Antibody variants against an ASCH domain-containing protein

The starting design is an antibody Fv, with a heavy chain (HC) and a light chain (LC), set against an ASCH domain-containing protein from Alphaproteobacteria.

Target: MPAPRDALEHFAFGDSPATADALLALVLQGKKTATCWAASQGLKGSAPNARYVVLDGAGAPRAVIESTELVQRRFDEVPADFAAEEGEGDLSRAHWAAVHEDCFTREGTFAPDMALWCERFRLVEIIGEGADQ

Starting design: VH: QVQLQESGPGLVKPSETLSLTCTVSGFSVSSYYWHWVRQAPGKGLEWLGVIYKGGRKGYNTPFTSRLTISVDTSKNQFSLKLSSVTAADTAVYYCARSLGSYIDHWGQGTLVTVSS VL: EIVLTQSPDFQSVTPKEKVTITCRASQSVSSQLHWYQQKPDQSPKLLIKHATTLQSGIPSRFSGSGSGTDFTLTINSLEAEDAATYYCQQSYDTPLTFGQGTKLEIK

Computed backbone of the complex, before any changes:
Amino acid sequence: MPAPRDALEHFAFGDSPATADALLALVLQGKKTATCWAASQGLKGSAPNARYVVLDGAGAPRAVIESTELVQRRFDEVPADFAAEEGEGDLSRAHWAAVHEDCFTREGTFAPDMALWCERFRLVEIIGEGADQ
Amino acid sequence: QVQLQESGPGLVKPSETLSLTCTVSGFSVSSYYWHWVRQAPGKGLEWLGVIYKGGRKGYNTPFTSRLTISVDTSKNQFSLKLSSVTAADTAVYYCARSLGSYIDHWGQGTLVTVSS
Amino acid sequence: EIVLTQSPDFQSVTPKEKVTITCRASQSVSSQLHWYQQKPDQSPKLLIKHATTLQSGIPSRFSGSGSGTDFTLTINSLEAEDAATYYCQQSYDTPLTFGQGTKLEIK
Repeated sequence: MPAPRDALEHFAFGDSPATADALLALVLQGKKTATCWAASQGLKGSAPNARYVVLDGAGAPRAVIESTELVQRRFDEVPADFAAEEGEGDLSRAHWAAVHEDCFTREGTFAPDMALWCERFRLVEIIGEGADQ
Repeated sequence: QVQLQESGPGLVKPSETLSLTCTVSGFSVSSYYWHWVRQAPGKGLEWLGVIYKGGRKGYNTPFTSRLTISVDTSKNQFSLKLSSVTAADTAVYYCARSLGSYIDHWGQGTLVTVSS
Repeated sequence: EIVLTQSPDFQSVTPKEKVTITCRASQSVSSQLHWYQQKPDQSPKLLIKHATTLQSGIPSRFSGSGSGTDFTLTINSLEAEDAATYYCQQSYDTPLTFGQGTKLEIK
């Protein structure tokens, strides 16, 4: 029996409302099926097969996703396929690395050999505006 | 068992479009990454492109203007179209599967000859 | 794009000898380097993934080493059936690229 949406962990992608909206749009379009974060921040409630409610930049629930893979990798070991699954830019690892170096530098965590939690997920449900479920 | 089978015309005229289909059995095309790789007679392997889960595509640089890779989930197939072919496009064409970054399954290959 | 240069292009080898094939990348590919074997008139077959991990079903005489830019495939005691062409392939960035190949023949 799947848990009700209210019982699931809620989060927004990125570090700003604009980034949250942009990355959510990629998820809703099926273009983003992976995410990563500094392993020094812990698992953040993530686990294989867990489901999450994804919020837009205004904090409204817009999607349910399900984790399908969670592995730890060094930043400099992230391969081309994972970078492409994050869905950004030209899908190159070079672009992924530039964007994430900037992000991790703002967080104060960046090193070329930093450990990342790398998570793959699938879109389970799209939540319409005004849907309270 | 996973099986990959290329099909399409073995002979294509110069300036026309080479069109191949890879039929996948044993797994859904939506579950993996699907590649096209070719090998000119007596030469090495050349990666052409990939279609990722979710439908995004990556093409090798020389082919970006001529190559289209597409997927038909209802037929469990993916395909290649290469336009404006020349004799240099004569090769064995392989479809291939990857679960991650490496290719773990290859089709048997099909020779396509570009000739008048 | 990342260029992979294999050495040697061709080697005539005697059974039971140790064979070493190298692959040099034009920039670091970390451990995202894989090795394939292609026997005459056959499709390629995965031997080694992520530089050092032996693929299931591949004989233990095959091993891989290296990271960054310099990689080695080793066949510790060559068997006659190992006559084939060997390719390295990187998956660090697109476009994915292969080395030019190393052909091994049995003396």

All complexes here are modeled, so every structure and outcome is a prediction rather than a measurement. Numbering runs sequentially along each chain and follows no antibody scheme.

The Fv sits over a largely acidic stretch of the target. HC Tyr33 hydrogen-bonds to target Glu85 and HC Ser101 to target Asp81, while HC Tyr52 rests on target Ala84. The third LC loop meets target Ala80 and Arg93, and the first lies by target Glu77. Each design is built on the best so far, called the parent, and compared with it.

Changing HC Ser101 to Gln and LC Tyr92 to Arg gives a design that ranks worse. In the parent, the serine bonds to target Asp81, and the tyrosine packs against and bonds to target Asp76 and Arg93. The variant cannot be placed reliably, so its contacts are unknown. An arginine beside target Arg93 may be repelled, but either change could be responsible.

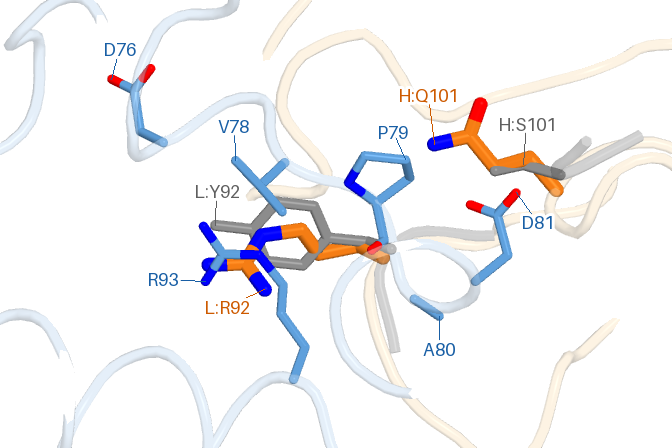
LC Tyr92 to Arg and HC Ser101 to Gln are laid onto the parent's pose, with old side chains gray, new ones orange, and target residues including Asp76, Asp81 and Arg93 blue. In every panel, a dashed line is a polar contact in that particular model; some don't hold up in repeat predictions, and the text doesn't count them.

With LC Thr94 to Ser, the design ranks lower. The threonine only grazes target Ala80 and Ser92, and the serine variant has no dependable pose. Such light contacts do not explain why losing a methyl group matters.

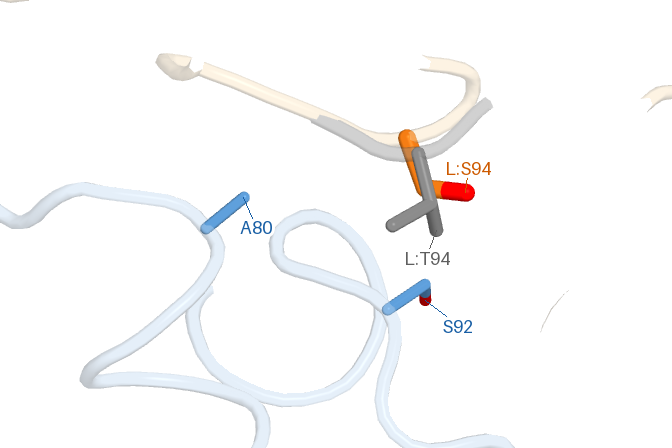
LC Thr94 to Ser appears beside target Ala80 and Ser92.

Pairing LC Tyr92 to Arg with LC Thr94 to Phe makes a poorer predicted binder. The ring lying against target Arg93 gives way to a positive charge, and a bulky group replaces the threonine near target Ala80. Either could disturb the loop, but the modeled complex is too uncertain to show how.

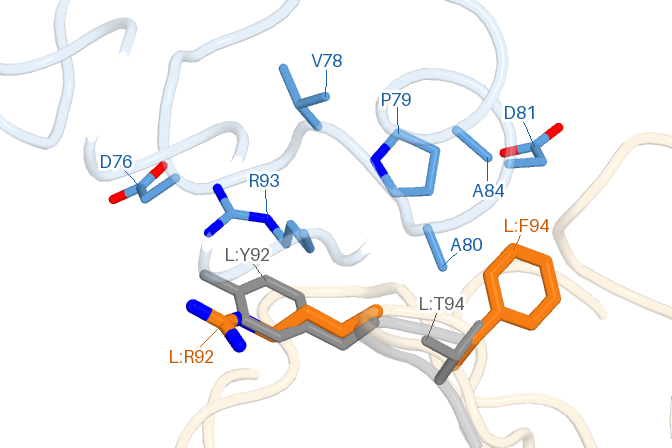
LC Tyr92 to Arg and LC Thr94 to Phe are overlaid on the parent's pose near target Asp76, Ala80 and Arg93.

HC Ser101 to Asp ranks worse. The serine hydroxyl can donate a hydrogen bond to target Asp81, whereas a charged aspartate cannot and would probably repel it. This remains an inference, since no trustworthy pose emerges.

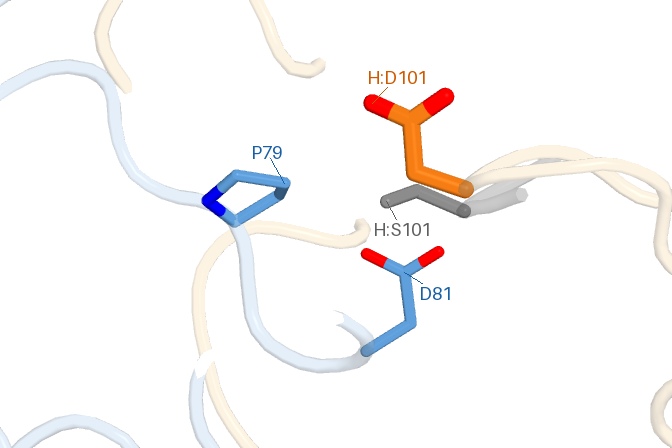
HC Ser101 to Asp is shown with target Pro79 and Asp81.

Changing LC Ser30 to Lys also ranks lower. The serine lies against target Glu77, so a positive charge might seem suitable, yet the variant finds no convincing placement. Size may matter more than charge here.

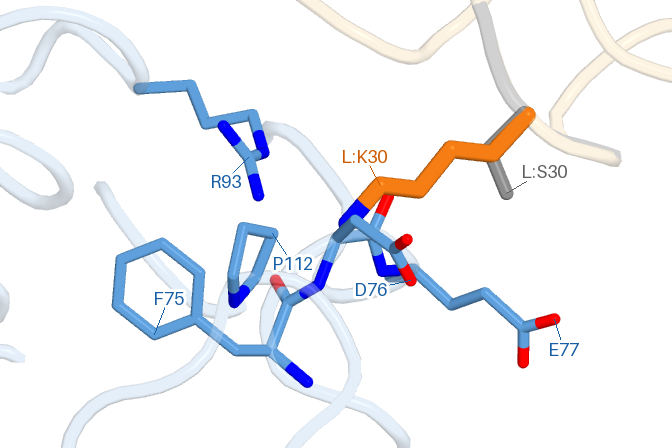
LC Ser30 to Lys is laid onto the parent's pose near target Asp76, Glu77 and Arg93.

The design combining HC Tyr33 to His and LC Ser30 to Gly ranks higher and becomes the parent. Histidine keeps the tyrosine's packing against target Asp81 and Glu85 and its hydrogen bond to the latter. Glycine only brushes target Asp76 and Glu77, but neighboring LC Ser31 gains hydrogen bonds to that glutamate, perhaps because the loop bends more freely. HC Ser101 now touches target Pro79, while LC Tyr92 loses its bond to the backbone of target Asp76. Neither change can be credited alone.

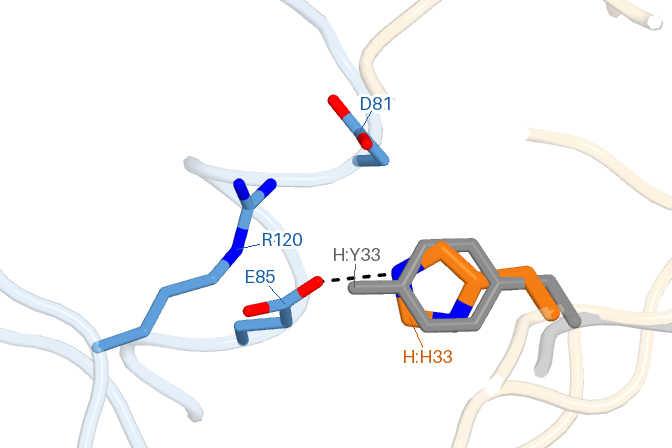
HC Tyr33 to His appears with target Asp81, Glu85 and Arg120.

LC Ser31 to Arg ranks about the same, and the parent keeps its serine. Arginine trades the hydrogen bonds to target Glu77 for packing against it, which suggests that those bonds are replaceable.

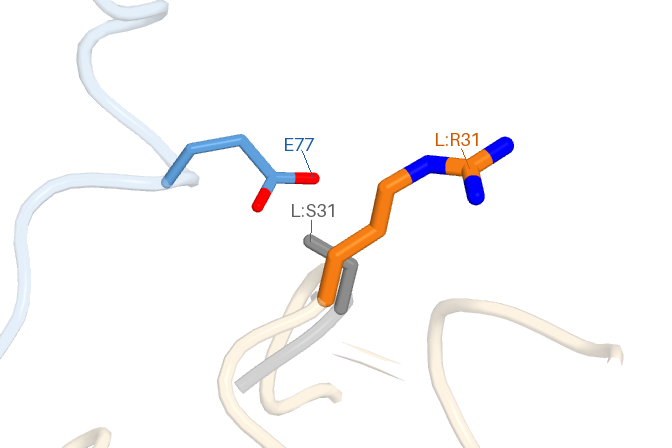
LC Ser31 to Arg is drawn beside target Glu77.

With HC Arg56 to Asn, the design ranks far better and becomes the parent. The arginine, in the second HC loop, lies against target Lys31 and Leu91. Asparagine keeps the leucine contact and hydrogen-bonds to the backbone of target Lys31 and Ala84. A short, neutral amide probably suits this spot because it pairs with the main chain without putting a positive charge beside a lysine. A like-charge approach between HC Lys53 and target Arg120 also disappears, though it did so in the previous design without benefit.

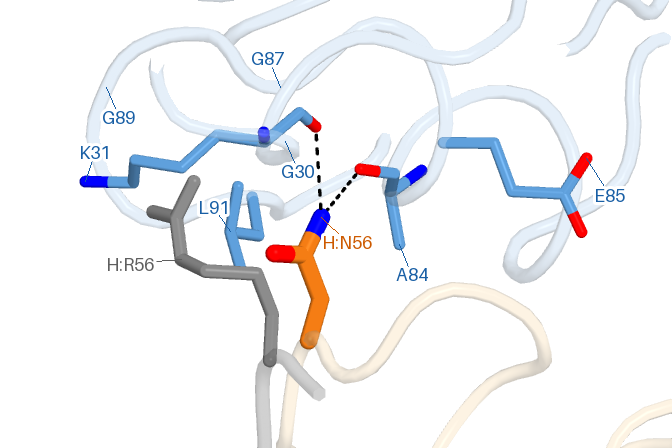
HC Arg56 to Asn is shown among target Lys31, Ala84 and Leu91.

Changing HC Tyr52 to Lys along with HC Asn56 to Gln yields a far poorer predicted binder. The parent's tyrosine covers target Asp81 and Ala84, and its asparagine bonds to the target backbone. Lysine lacks the flat ring, and glutamine may carry its amide too far out. With two changes and no reliable pose, the cause stays open.

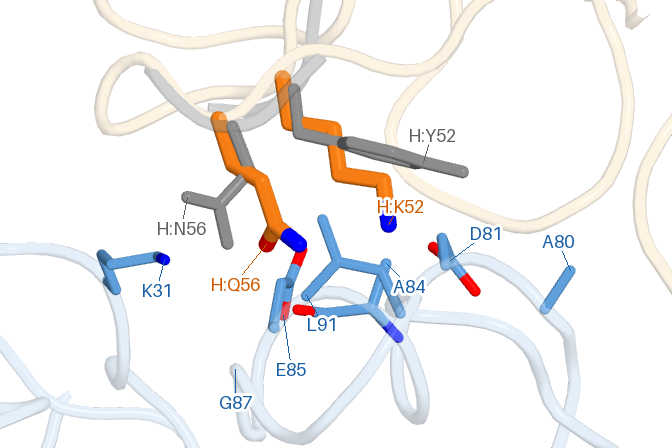
HC Tyr52 to Lys and HC Asn56 to Gln are overlaid on the parent's pose near target Lys31, Asp81, Ala84 and Leu91.

LC Asp93 to Trp ranks far worse. The aspartate bonds to the backbone of target Arg93 and Ala94, near the start of a helix, where a carboxylate can accept hydrogen bonds from exposed NH groups. Tryptophan merely leans on target Ala94, and LC Tyr92 loses its backbone bond to target Ala80. New contacts elsewhere, including LC Thr94 against target Ser92, apparently do not compensate.

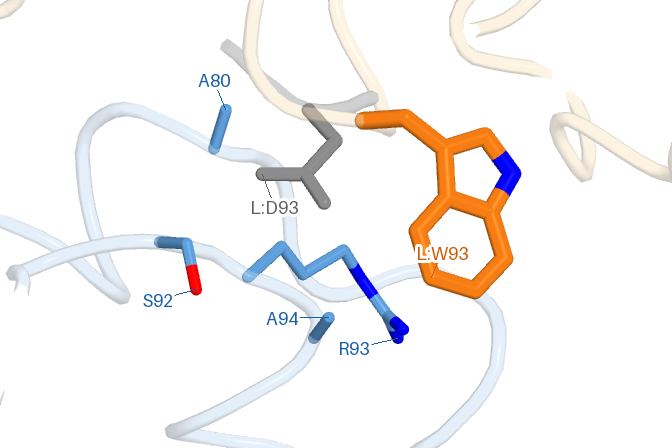
LC Asp93 to Trp appears with target Ala80, Ser92, Arg93 and Ala94.

Changing HC Gly100 to Asp gives a better predicted binder, which becomes the parent. The glycine, in the third HC loop, hardly reaches target Asp81. Aspartate forms a salt bridge with target Arg120, and HC Ser101 adds a backbone hydrogen bond to target Asp81. These gains seem to outweigh the new carboxylate's closeness to target Glu69.

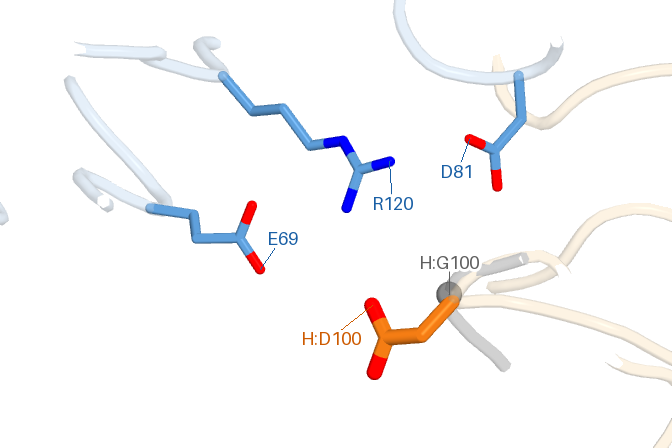
HC Gly100 to Asp is drawn with target Glu69, Asp81 and Arg120.

The design with LC Gly30 to Asp ranks lower. Where glycine made little contact, aspartate forms a salt bridge with target Arg74 but also sits close to the acidic target Asp76 and Glu77. LC Ser31 loses its bonds to that glutamate, and HC His33 its packing against target Asp81. Repulsion may contribute, but since lysine also fared poorly here, limited room could explain both results.

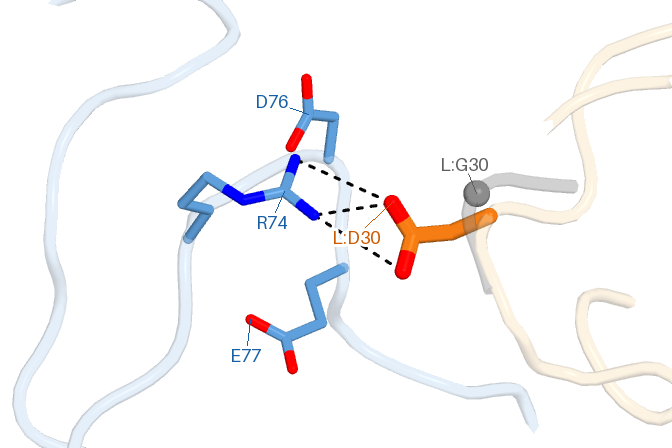
LC Gly30 to Asp is shown near target Arg74, Asp76 and Glu77.

HC Ser101 to Tyr ranks far lower. The ring packs against target Arg73, Pro79, Asp81 and Phe82, and the tyrosine hydrogen-bonds to that arginine. The backbone bond to target Asp81 survives, but the side-chain bond is gone. A small hydroxyl well placed for this aspartate seems worth more than broad contact.

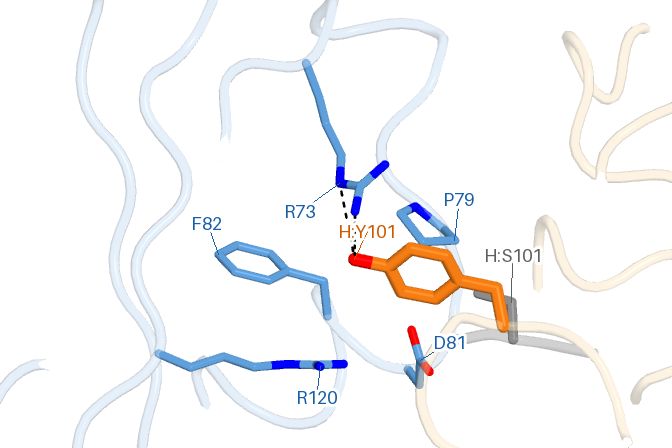
HC Ser101 to Tyr appears among target Arg73, Pro79, Asp81 and Phe82.

Together, LC Ser31 to Thr and LC Tyr92 to Ala make a far poorer predicted binder. Threonine retains a side-chain bond to target Glu77 but loses the backbone one. Alanine keeps the main-chain bond to target Ala80 while giving up both packing and bonding with target Arg93. The missing ring is a plausible cause, although this pair does not isolate it.

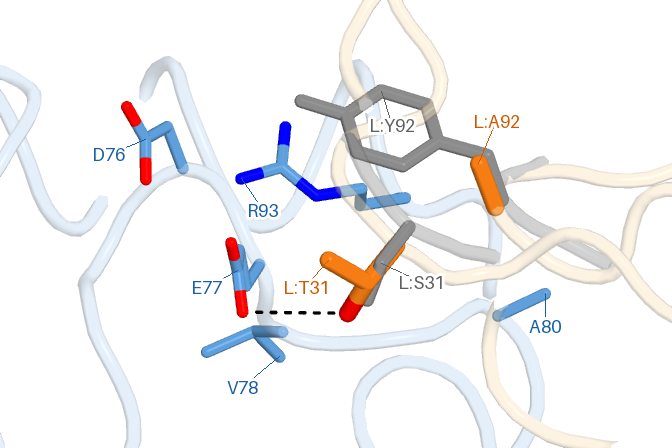
LC Ser31 to Thr and LC Tyr92 to Ala are drawn with target Glu77, Ala80 and Arg93.

On its own, LC Tyr92 to Gln ranks far worse. Glutamine bonds to the backbone of target Asp76, keeps the main-chain link to target Ala80, and still touches target Arg93, but no longer hydrogen-bonds to it. LC Ser31 and Gln32 also lose their bonds to target Glu77. The tyrosine probably both holds the arginine and supports the neighboring loop, consistent with every replacement tried here.

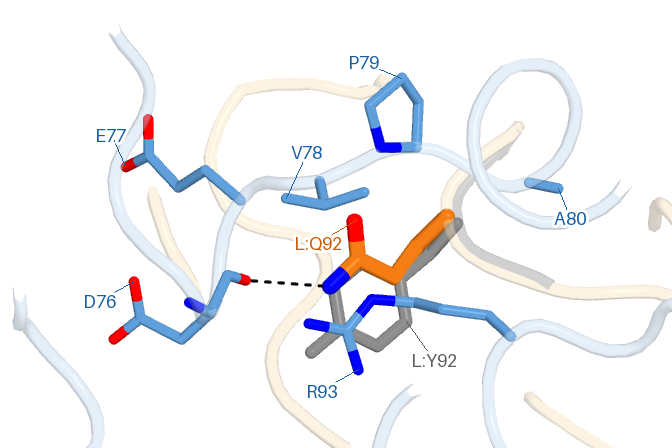
LC Tyr92 to Gln is shown with target Asp76, Glu77, Ala80 and Arg93.

The best design of the series carries HC Tyr33 to His, HC Arg56 to Asn, HC Gly100 to Asp and LC Ser30 to Gly. It ranks far better than the start, and its interface is modeled with confidence.

Final design: VH: QVQLQESGPGLVKPSETLSLTCTVSGFSVSSYHWHWVRQAPGKGLEWLGVIYKGGNKGYNTPFTSRLTISVDTSKNQFSLKLSSVTAADTAVYYCARSLDSYIDHWGQGTLVTVSS VL: EIVLTQSPDFQSVTPKEKVTITCRASQSVGSQLHWYQQKPDQSPKLLIKHATTLQSGIPSRFSGSGSGTDFTLTINSLEAEDAATYYCQQSYDTPLTFGQGTKLEIK

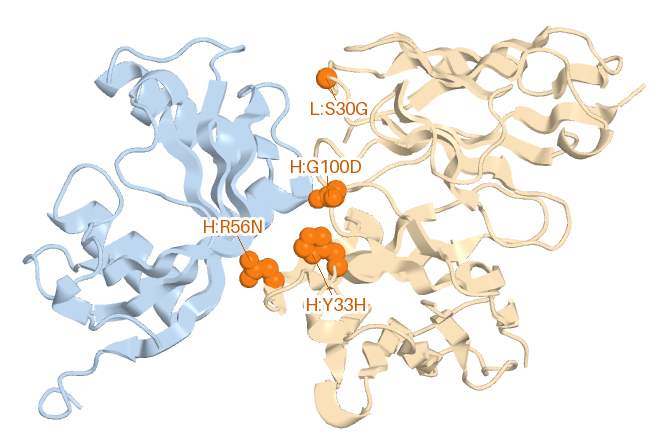
The whole final complex has the target in pale blue, the binder in pale orange, and the side chains that differ from the start as orange spheres.

Against this target, the predictions favor short polar side chains with well-placed partners: HC Asn56 for the backbone of target Lys31 and Ala84, LC Asp93 for the backbone of target Arg93 and Ala94, HC Ser101 for target Asp81, and HC Asp100 for target Arg120. They also favor keeping LC Tyr92 against target Arg93, with LC Thr94 nearby. HC His33 and Tyr52 supply rings along the target helix and LC Gly30 leaves room, though their support comes largely from paired changes. LC position 31 tolerates serine or arginine.

The predictions disfavor either charge at LC position 30, a bulky or acidic residue at HC position 101, loss of the LC Tyr92 ring, and replacing LC Asp93 with a large aromatic. Extra packing or a new salt bridge is no guarantee of a higher rank when it displaces contacts that already fit.